# Fitting an antibody to a mixed surface on a thioredoxin-like fold

A surface that sets oily side chains next to acids, bases and exposed backbone poses a chemical problem. A binder must cover the nonpolar parts while compensating every polar group it takes away from water. The target here, a thioredoxin-like fold domain-containing protein from a Dehalococcoidia bacterium, presented such a surface.

Target sequence: MAQRELYLYVVDGCETCQRARARLESCKTIAARGTLVVRSLSEPSTKRPAALVGVPSVMLEGEIIAMGTPDCCAVGALLAAMDRE

The binder was an antibody Fv made of heavy-chain (HC) and light-chain (LC) variable domains.

Starting design: VH: EVQLQESGPSLVKPSQTLSLTCSVTGDSIRSGLWSWIRKFPGNKLEYMGYIFRSGNALYHPSLKSRISITRDTSKNQHYLQLSSVTTEDTATYYCANLLESYWGEGTLVTVSA VL: DIVLTQSPATLSVTPGDSVSLSCRASQSIDNQLHWYQQKSHESPRLLIKYAKTRESGIPSRFSGSGSGTDFTLSINSVETEDFGMYFCQQNDNYPFTFGGGTKLEIK

Every structure, and every gain, loss or tie described here, was estimated by computation rather than measured. Each candidate was built from the best design so far, called the parent, and compared with it. Numbering runs sequentially along each chain, not by an antibody scheme. Binder residues carry HC or LC, and residues without a prefix belong to the target.

## The CDR3 loops

The first candidate carried HC p.Leu98Met and LC p.Phe96Leu, which sharply weakened predicted binding. HC Leu98, in CDR-H3, had made no lasting target contact, and LC Phe96, in CDR-L3, had only grazed Met67. The candidate could not be placed reliably on the target, which those sparse contacts did not explain. One or both residues may have supported the loops from within the antibody.

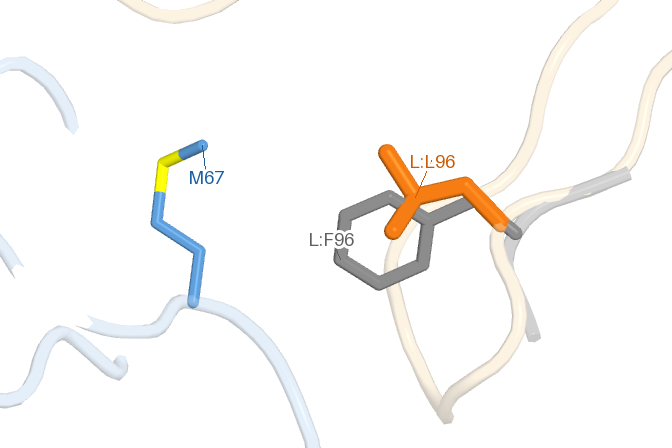
LC p.Phe96Leu near Met67, overlaid on the parent's pose, with the old side chain gray, the new one orange and target residues blue. These views use one predicted model apiece and draw its polar contacts as dashes; only those that persist from model to model count as bonds in the text.

When LC p.Asp92Gln and LC p.Tyr94Met were introduced into the parent, predicted binding fell steeply. LC Asp92 had formed a salt bridge with Arg19 and hydrogen bonds with Thr16 and Thr69, while LC Tyr94 had rested against Asp71. No dependable complex emerged. Glutamine can hydrogen-bond but lacks the charge for a salt bridge, a plausible cost that could not be separated from losing the aromatic ring.

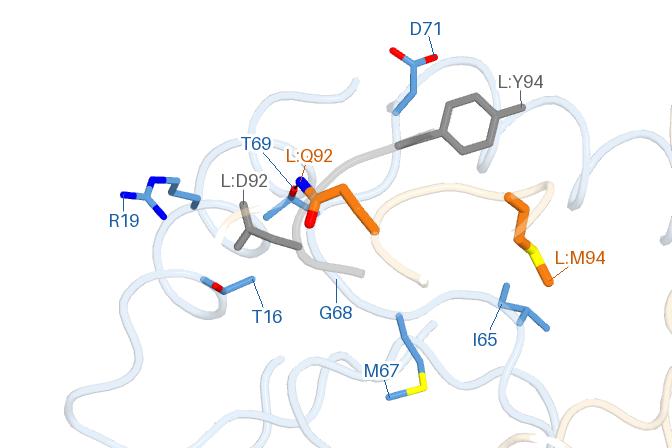
LC p.Asp92Gln and LC p.Tyr94Met with Thr16, Arg19, Thr69 and Asp71.

## The helix facing CDR-H2

For HC p.Ser31Thr with HC p.Asn56Phe, the predicted result was an improvement. In CDR-H1, HC Ser31 had lacked a stable contact, whereas threonine, with its extra methyl group, packed against Glu63. In CDR-H2, HC Asn56 had lain against Leu78, and phenylalanine instead covered Ala74 and Ala77. Alanines leave a low, nonpolar face on a helix, which probably suited a flat ring. Either substitution could have contributed, and both entered the new parent.

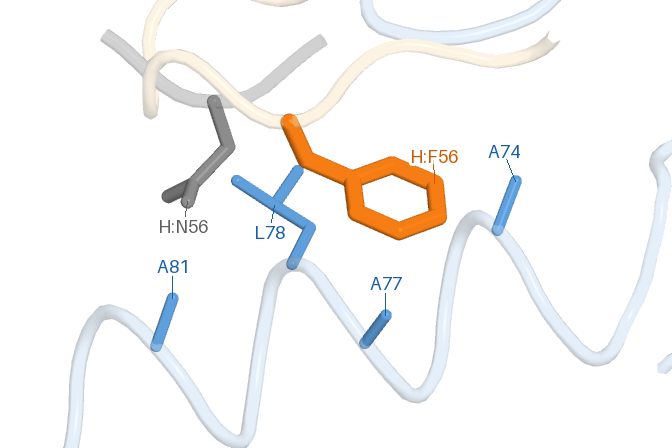
HC p.Asn56Phe beside Ala74, Ala77, Leu78 and Ala81.

HC p.Phe56Arg with LC p.Ser28Ile appeared to impair predicted binding severely. The pair removed the ring over Ala74 and Ala77 and the CDR-L1 hydroxyl that had hydrogen-bonded to Glu15, and the binder's position became uncertain. Alanines offer nothing to offset arginine's charge, and isoleucine's side chain cannot hydrogen-bond, so either might have been responsible.

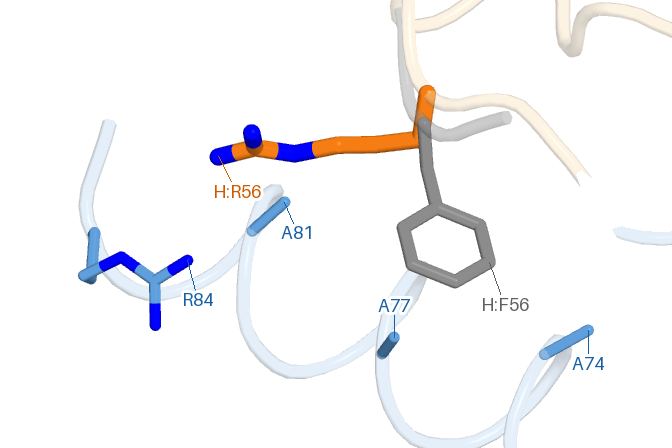
HC p.Phe56Arg, overlaid on the parent's pose, near Ala74, Ala77, Ala81 and Arg84.

## The charged patches

According to the structural model, LC p.Asp30Glu greatly decreased binding. LC Asp30, in CDR-L1, had hydrogen-bonded to the backbone of Glu15 and Thr16, despite lying against the like-charged Glu15. With glutamate, no trustworthy pose was found. A short carboxylate can cap backbone NH groups at the start of a helix, and the extra methylene may have overshot them. Keeping the charge was not enough.

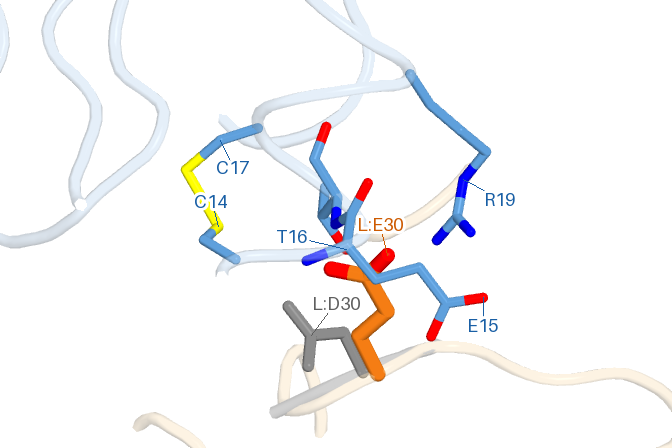
LC p.Asp30Glu, overlaid on the parent's pose, beside Cys14, Glu15, Thr16 and Arg19.

In predicted binding, the candidate with HC p.Arg30Glu and LC p.Asp92Glu was essentially unchanged. HC Arg30 had only brushed Glu63, and its replacement made no persistent contact. LC Glu92 kept the Arg19 salt bridge and the bonds to Thr16 and Thr69, adding packing on Thr16 and a side-chain bond to Thr69. Arginine's flexibility may explain why this site accommodated a longer acid. Neither substitution was carried forward.

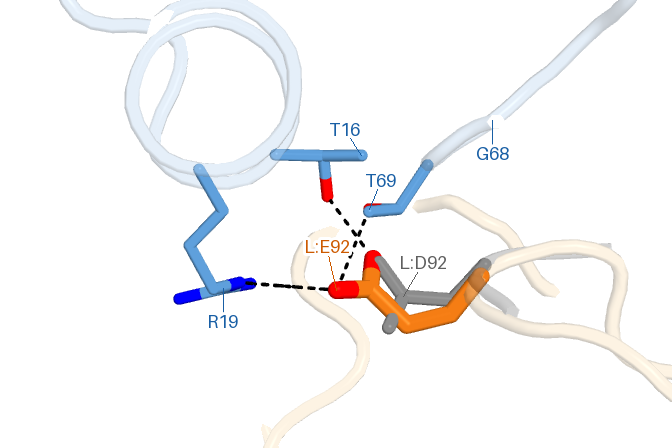
LC p.Asp92Glu with Thr16, Arg19, Gly68 and Thr69.

The next candidate combined HC p.Arg53Met and LC p.Asp30Thr, which markedly weakened predicted binding. HC Arg53, in CDR-H2, had formed salt bridges with Glu61 and Glu63, which neutral methionine could not replace. Threonine meanwhile removed the carboxylate that had held the backbone of Glu15 and Thr16. No reliable arrangement of the complex was obtained, and the two losses could not be weighed separately.

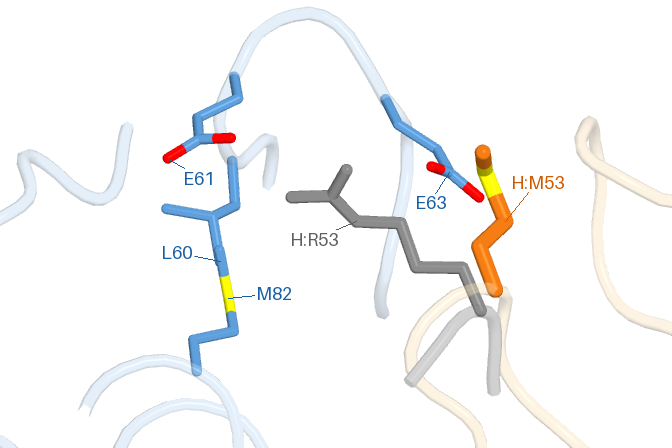
HC p.Arg53Met, overlaid on the parent's pose, near Leu60, Glu61, Glu63 and Met82.

When LC p.Asn91Ser and LC p.Asp92Glu were introduced together, predicted binding improved greatly. LC Asn91 had skimmed Met67, Gly68 and Thr69, while the smaller serine skimmed only Met67 and Gly68. LC Glu92 preserved the aspartate's bonds and added packing on Thr16. Nearby, LC Asn93 gained a hydrogen bond to Thr69, and LC Tyr94 bonded to the Met67 backbone and packed on Pro70, although LC Ser28 released Glu15.

The smaller residue may have let CDR-L3 settle more closely, but serine was never tested alone. This candidate became the parent.

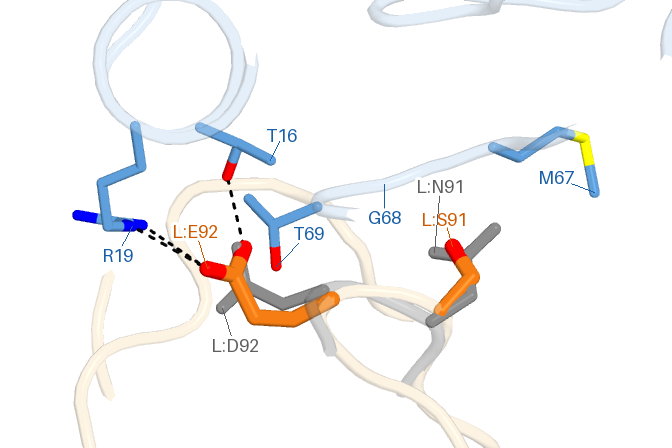
LC p.Asn91Ser and LC p.Asp92Glu with Thr16, Arg19, Met67, Gly68 and Thr69.

## The strand and its neighbouring loops

The prediction for HC p.Phe52Lys was a setback. HC Phe52, in CDR-H2, had spanned Ile65 on the strand and Leu78 on the helix, and lysine kept only Ile65. HC Phe56 also left Ala77, and LC Tyr94 lost Met67 and Pro70. New hydrogen bonds from HC Tyr50 to the Ile65 backbone and from the HC Arg53 backbone to Glu63 did not compensate. A slender, charged chain probably filled this oily space less well than a ring.

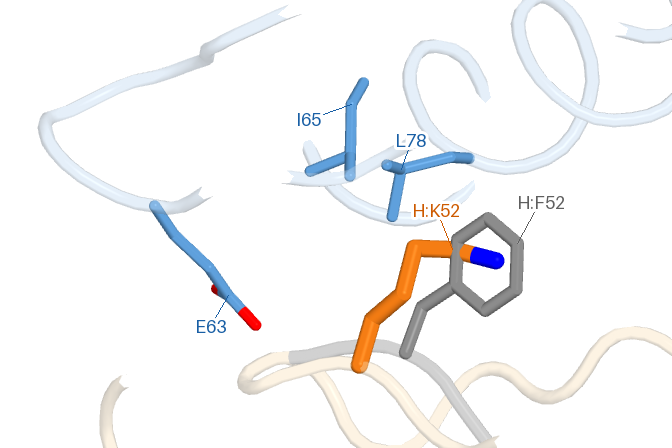
HC p.Phe52Lys with Glu63, Ile65 and Leu78.

HC p.Gly32Ile with LC p.Tyr94Leu appeared to impair predicted binding heavily. HC Gly32, in CDR-H1, had just touched Glu63, and isoleucine made only glancing contact with Ala51 and Ile64. Leucine kept neither the tyrosine's bond to the Met67 backbone nor its packing on Pro70. HC Arg53 lost its Glu61 salt bridge and LC Asn93 its Thr69 bond, though the HC Arg53 backbone and LC Glu92 gained bonds to Glu63 and Thr69, respectively. Bulk in place of glycine, the missing tyrosine, or both may have shifted the fit.

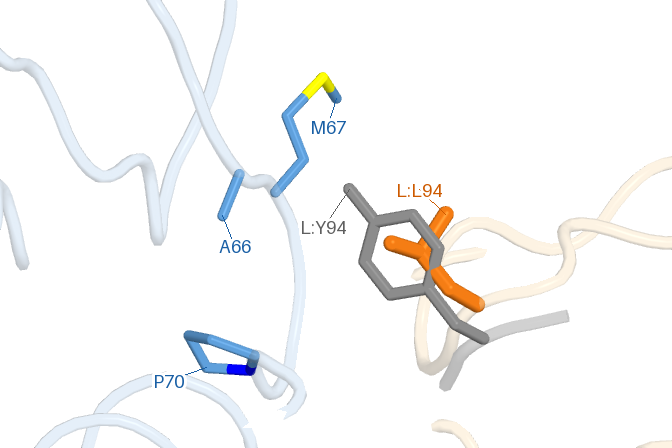
LC p.Tyr94Leu beside Ala66, Met67 and Pro70.

In the structural model, HC p.Glu100Phe with LC p.Phe96Asp decreased binding drastically. HC Glu100, in CDR-H3, had been in slight contact with Val53, as had LC Phe96 with Met67. The candidate found no convincing pose, a result these contacts did little to explain. Both candidates that replaced LC Phe96 fared badly, hinting at a structural role, though each carried another substitution.

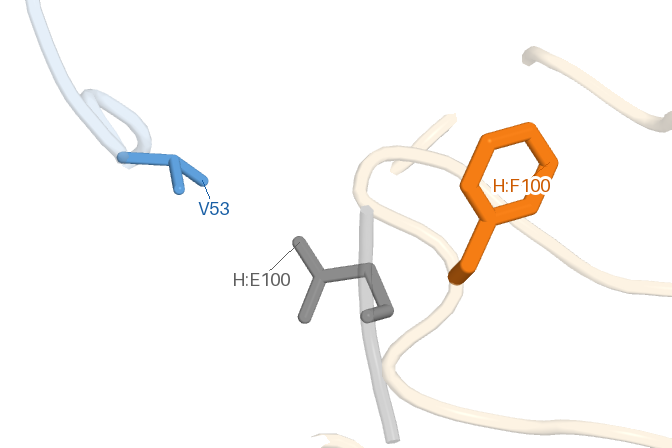
HC p.Glu100Phe, overlaid on the parent's pose, near Val53.

As for binding, the HC p.Arg53Ser candidate was predicted to be impaired. Arginine had lain along Glu61 and Glu63 and paired with their charges, whereas serine managed only a hydrogen bond to Glu63. LC Tyr94 also lost Met67 and Pro70. This single substitution suggested that the acidic patch favored a long, positive side chain over a small polar one.

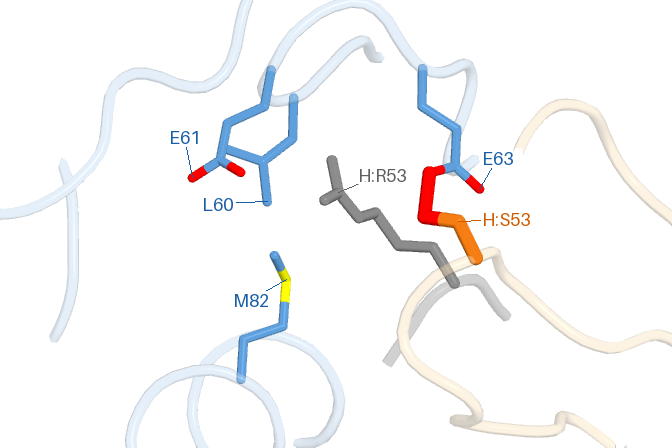
HC p.Arg53Ser with Leu60, Glu61, Glu63 and Met82.

The following candidate carried LC p.Gln32Glu, which strongly weakened predicted binding. LC Gln32, in CDR-L1, had packed on Thr16 and hydrogen-bonded to the Val55 backbone. Glutamate has almost the same shape, yet the complex could no longer be modelled with confidence. It trades the amide's hydrogen-bond donor for a negative charge, which would be costly if the partner was a backbone carbonyl.

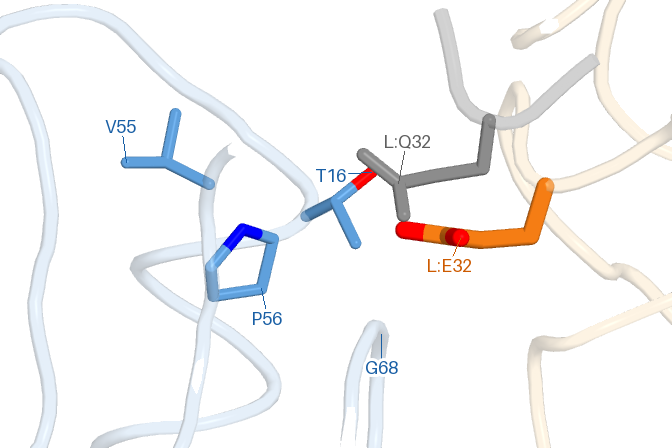
LC p.Gln32Glu with Thr16, Val55, Pro56 and Gly68.

When HC p.Ser54Arg was introduced into the parent, predicted binding improved. HC Ser54, in CDR-H2, had lightly touched Leu78, Ala81, Met82 and Glu85, while arginine held no consistent contact at all. Its neighbours changed instead: HC Phe52 reached Ala74, and HC Arg53 bonded to the Leu60 backbone and packed on Leu78. HC Leu58 left Ala74, and LC Tyr94 lost Met67 and Pro70, so those tyrosine contacts seemed dispensable. The benefit was presumably indirect, perhaps a reseating of CDR-H2. This candidate became the parent.

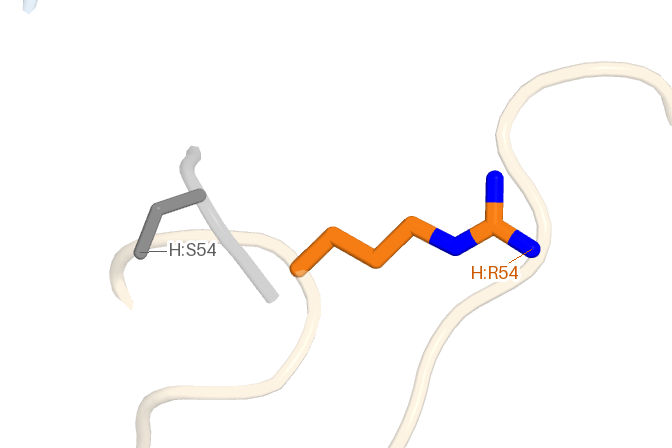
HC p.Ser54Arg, with the earlier binder overlaid on the new pose and no target residue near enough to draw.

## The light-chain contacts around Thr16

For LC p.Glu92Pro, the predicted result was a major setback. Glutamate had engaged Arg19 and Thr16 through its side chain and Thr69 through its backbone. Proline has neither a carboxylate nor a backbone NH, and it restricts loop geometry. It probably disrupted both kinds of interaction, and no credible pose remained.

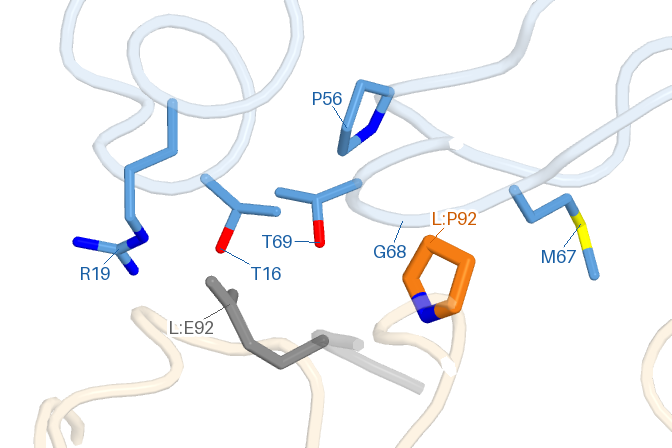
LC p.Glu92Pro, overlaid on the parent's pose, near Thr16, Arg19 and Thr69.

HC p.Arg30Thr with LC p.Glu92Asp appeared to have little effect on predicted binding. HC Arg30 had by then been packing on Ala51 and bonding to its backbone, whereas threonine merely brushed Glu63. Aspartate gave up packing on Thr16 but kept the salt bridge and hydrogen bonds, and LC Ser28 regained Glu15. Either acid therefore seemed adequate, which pointed indirectly to LC Ser91 as a source of the earlier gain. The parent was retained.

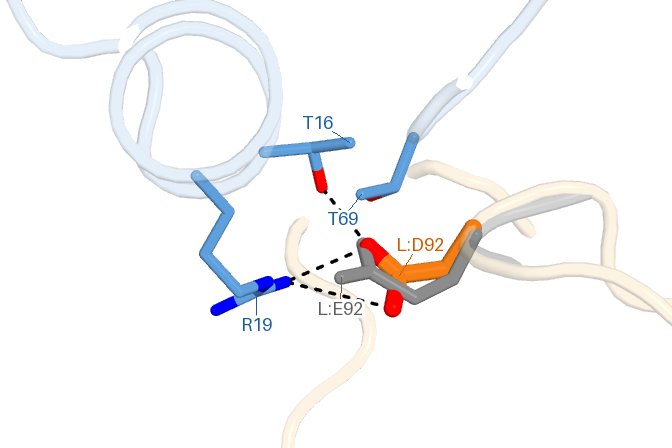
LC p.Glu92Asp with Thr16, Arg19 and Thr69.

According to the structural model, HC p.Leu33Val with LC p.Gln32Tyr decreased binding substantially. HC Leu33, in CDR-H1, had covered Ile64, Ile65 and Met67, and LC Gln32 had fitted against Thr16 while bonding to the Val55 backbone. The candidate had no well-defined pose. Valine may have been too short for the strand, or tyrosine too bulky for the amide's place.

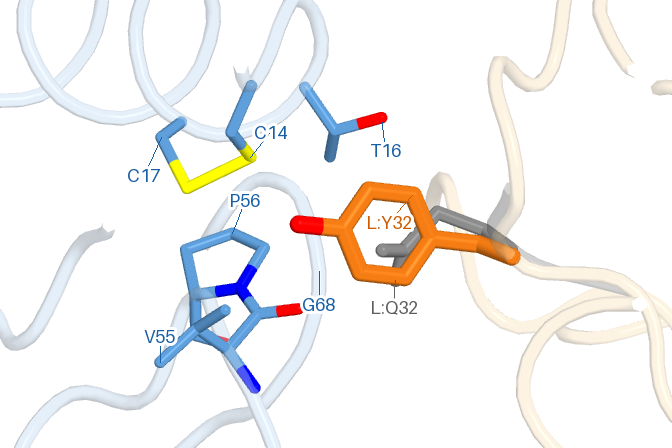
LC p.Gln32Tyr, overlaid on the parent's pose, among Cys14, Thr16, Val55 and Pro56.

## What this surface asked of a binder

The best design overall carried HC p.Ser31Thr, HC p.Ser54Arg, HC p.Asn56Phe, LC p.Asn91Ser and LC p.Asp92Glu. Its interface was modelled with confidence, and its predicted binding was far better than that of the starting design.

Final design: VH: EVQLQESGPSLVKPSQTLSLTCSVTGDSIRTGLWSWIRKFPGNKLEYMGYIFRRGFALYHPSLKSRISITRDTSKNQHYLQLSSVTTEDTATYYCANLLESYWGEGTLVTVSA VL: DIVLTQSPATLSVTPGDSVSLSCRASQSIDNQLHWYQQKSHESPRLLIKYAKTRESGIPSRFSGSGSGTDFTLSINSVETEDFGMYFCQQSENYPFTFGGGTKLEIK

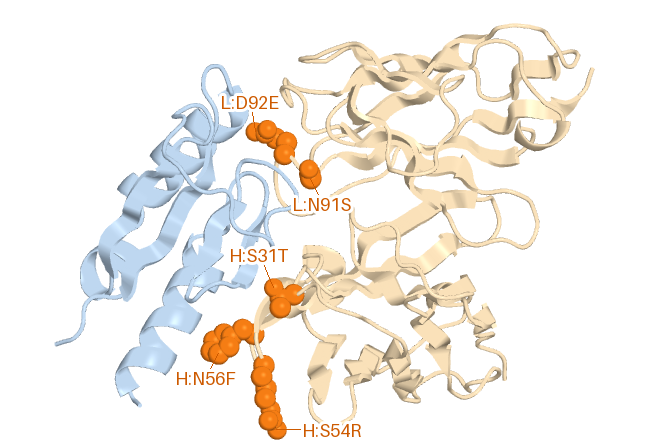
The whole final complex, with the target pale blue, the binder pale orange and side chains that differ from the start as orange spheres.

On the heavy chain, the predictions favored nonpolar cover beside a well-placed positive charge. HC Leu33 and HC Leu99 covered the stretch around Ile64, Ile65, Met67 and Val53. HC Phe52 joined strand to helix, and HC Phe56 lay over Ala77, Leu78 and Ala81. HC Arg53 answered Glu61 and Glu63, with HC Thr31 packed alongside and HC Arg54 apparently helping indirectly.

On the light chain, they favored precise polar groups: a short acid at LC 30 for the backbone of Glu15 and Thr16, and a neutral amide at LC 32 for the Val55 backbone. LC 92 suited either acid, facing Arg19 with its backbone free to bond to Thr69, between a small LC Ser91 and LC Asn93, which bonded to Arg23 and Thr69.

The predictions argued against lysine at HC 52, loss of the charge at HC 53, a longer acid at LC 30, an acid at LC 32 and proline at LC 92. Less certainly, because the evidence came from paired substitutions, they also favored keeping charge off HC 56 and leaving HC Gly32 and LC Phe96 in place.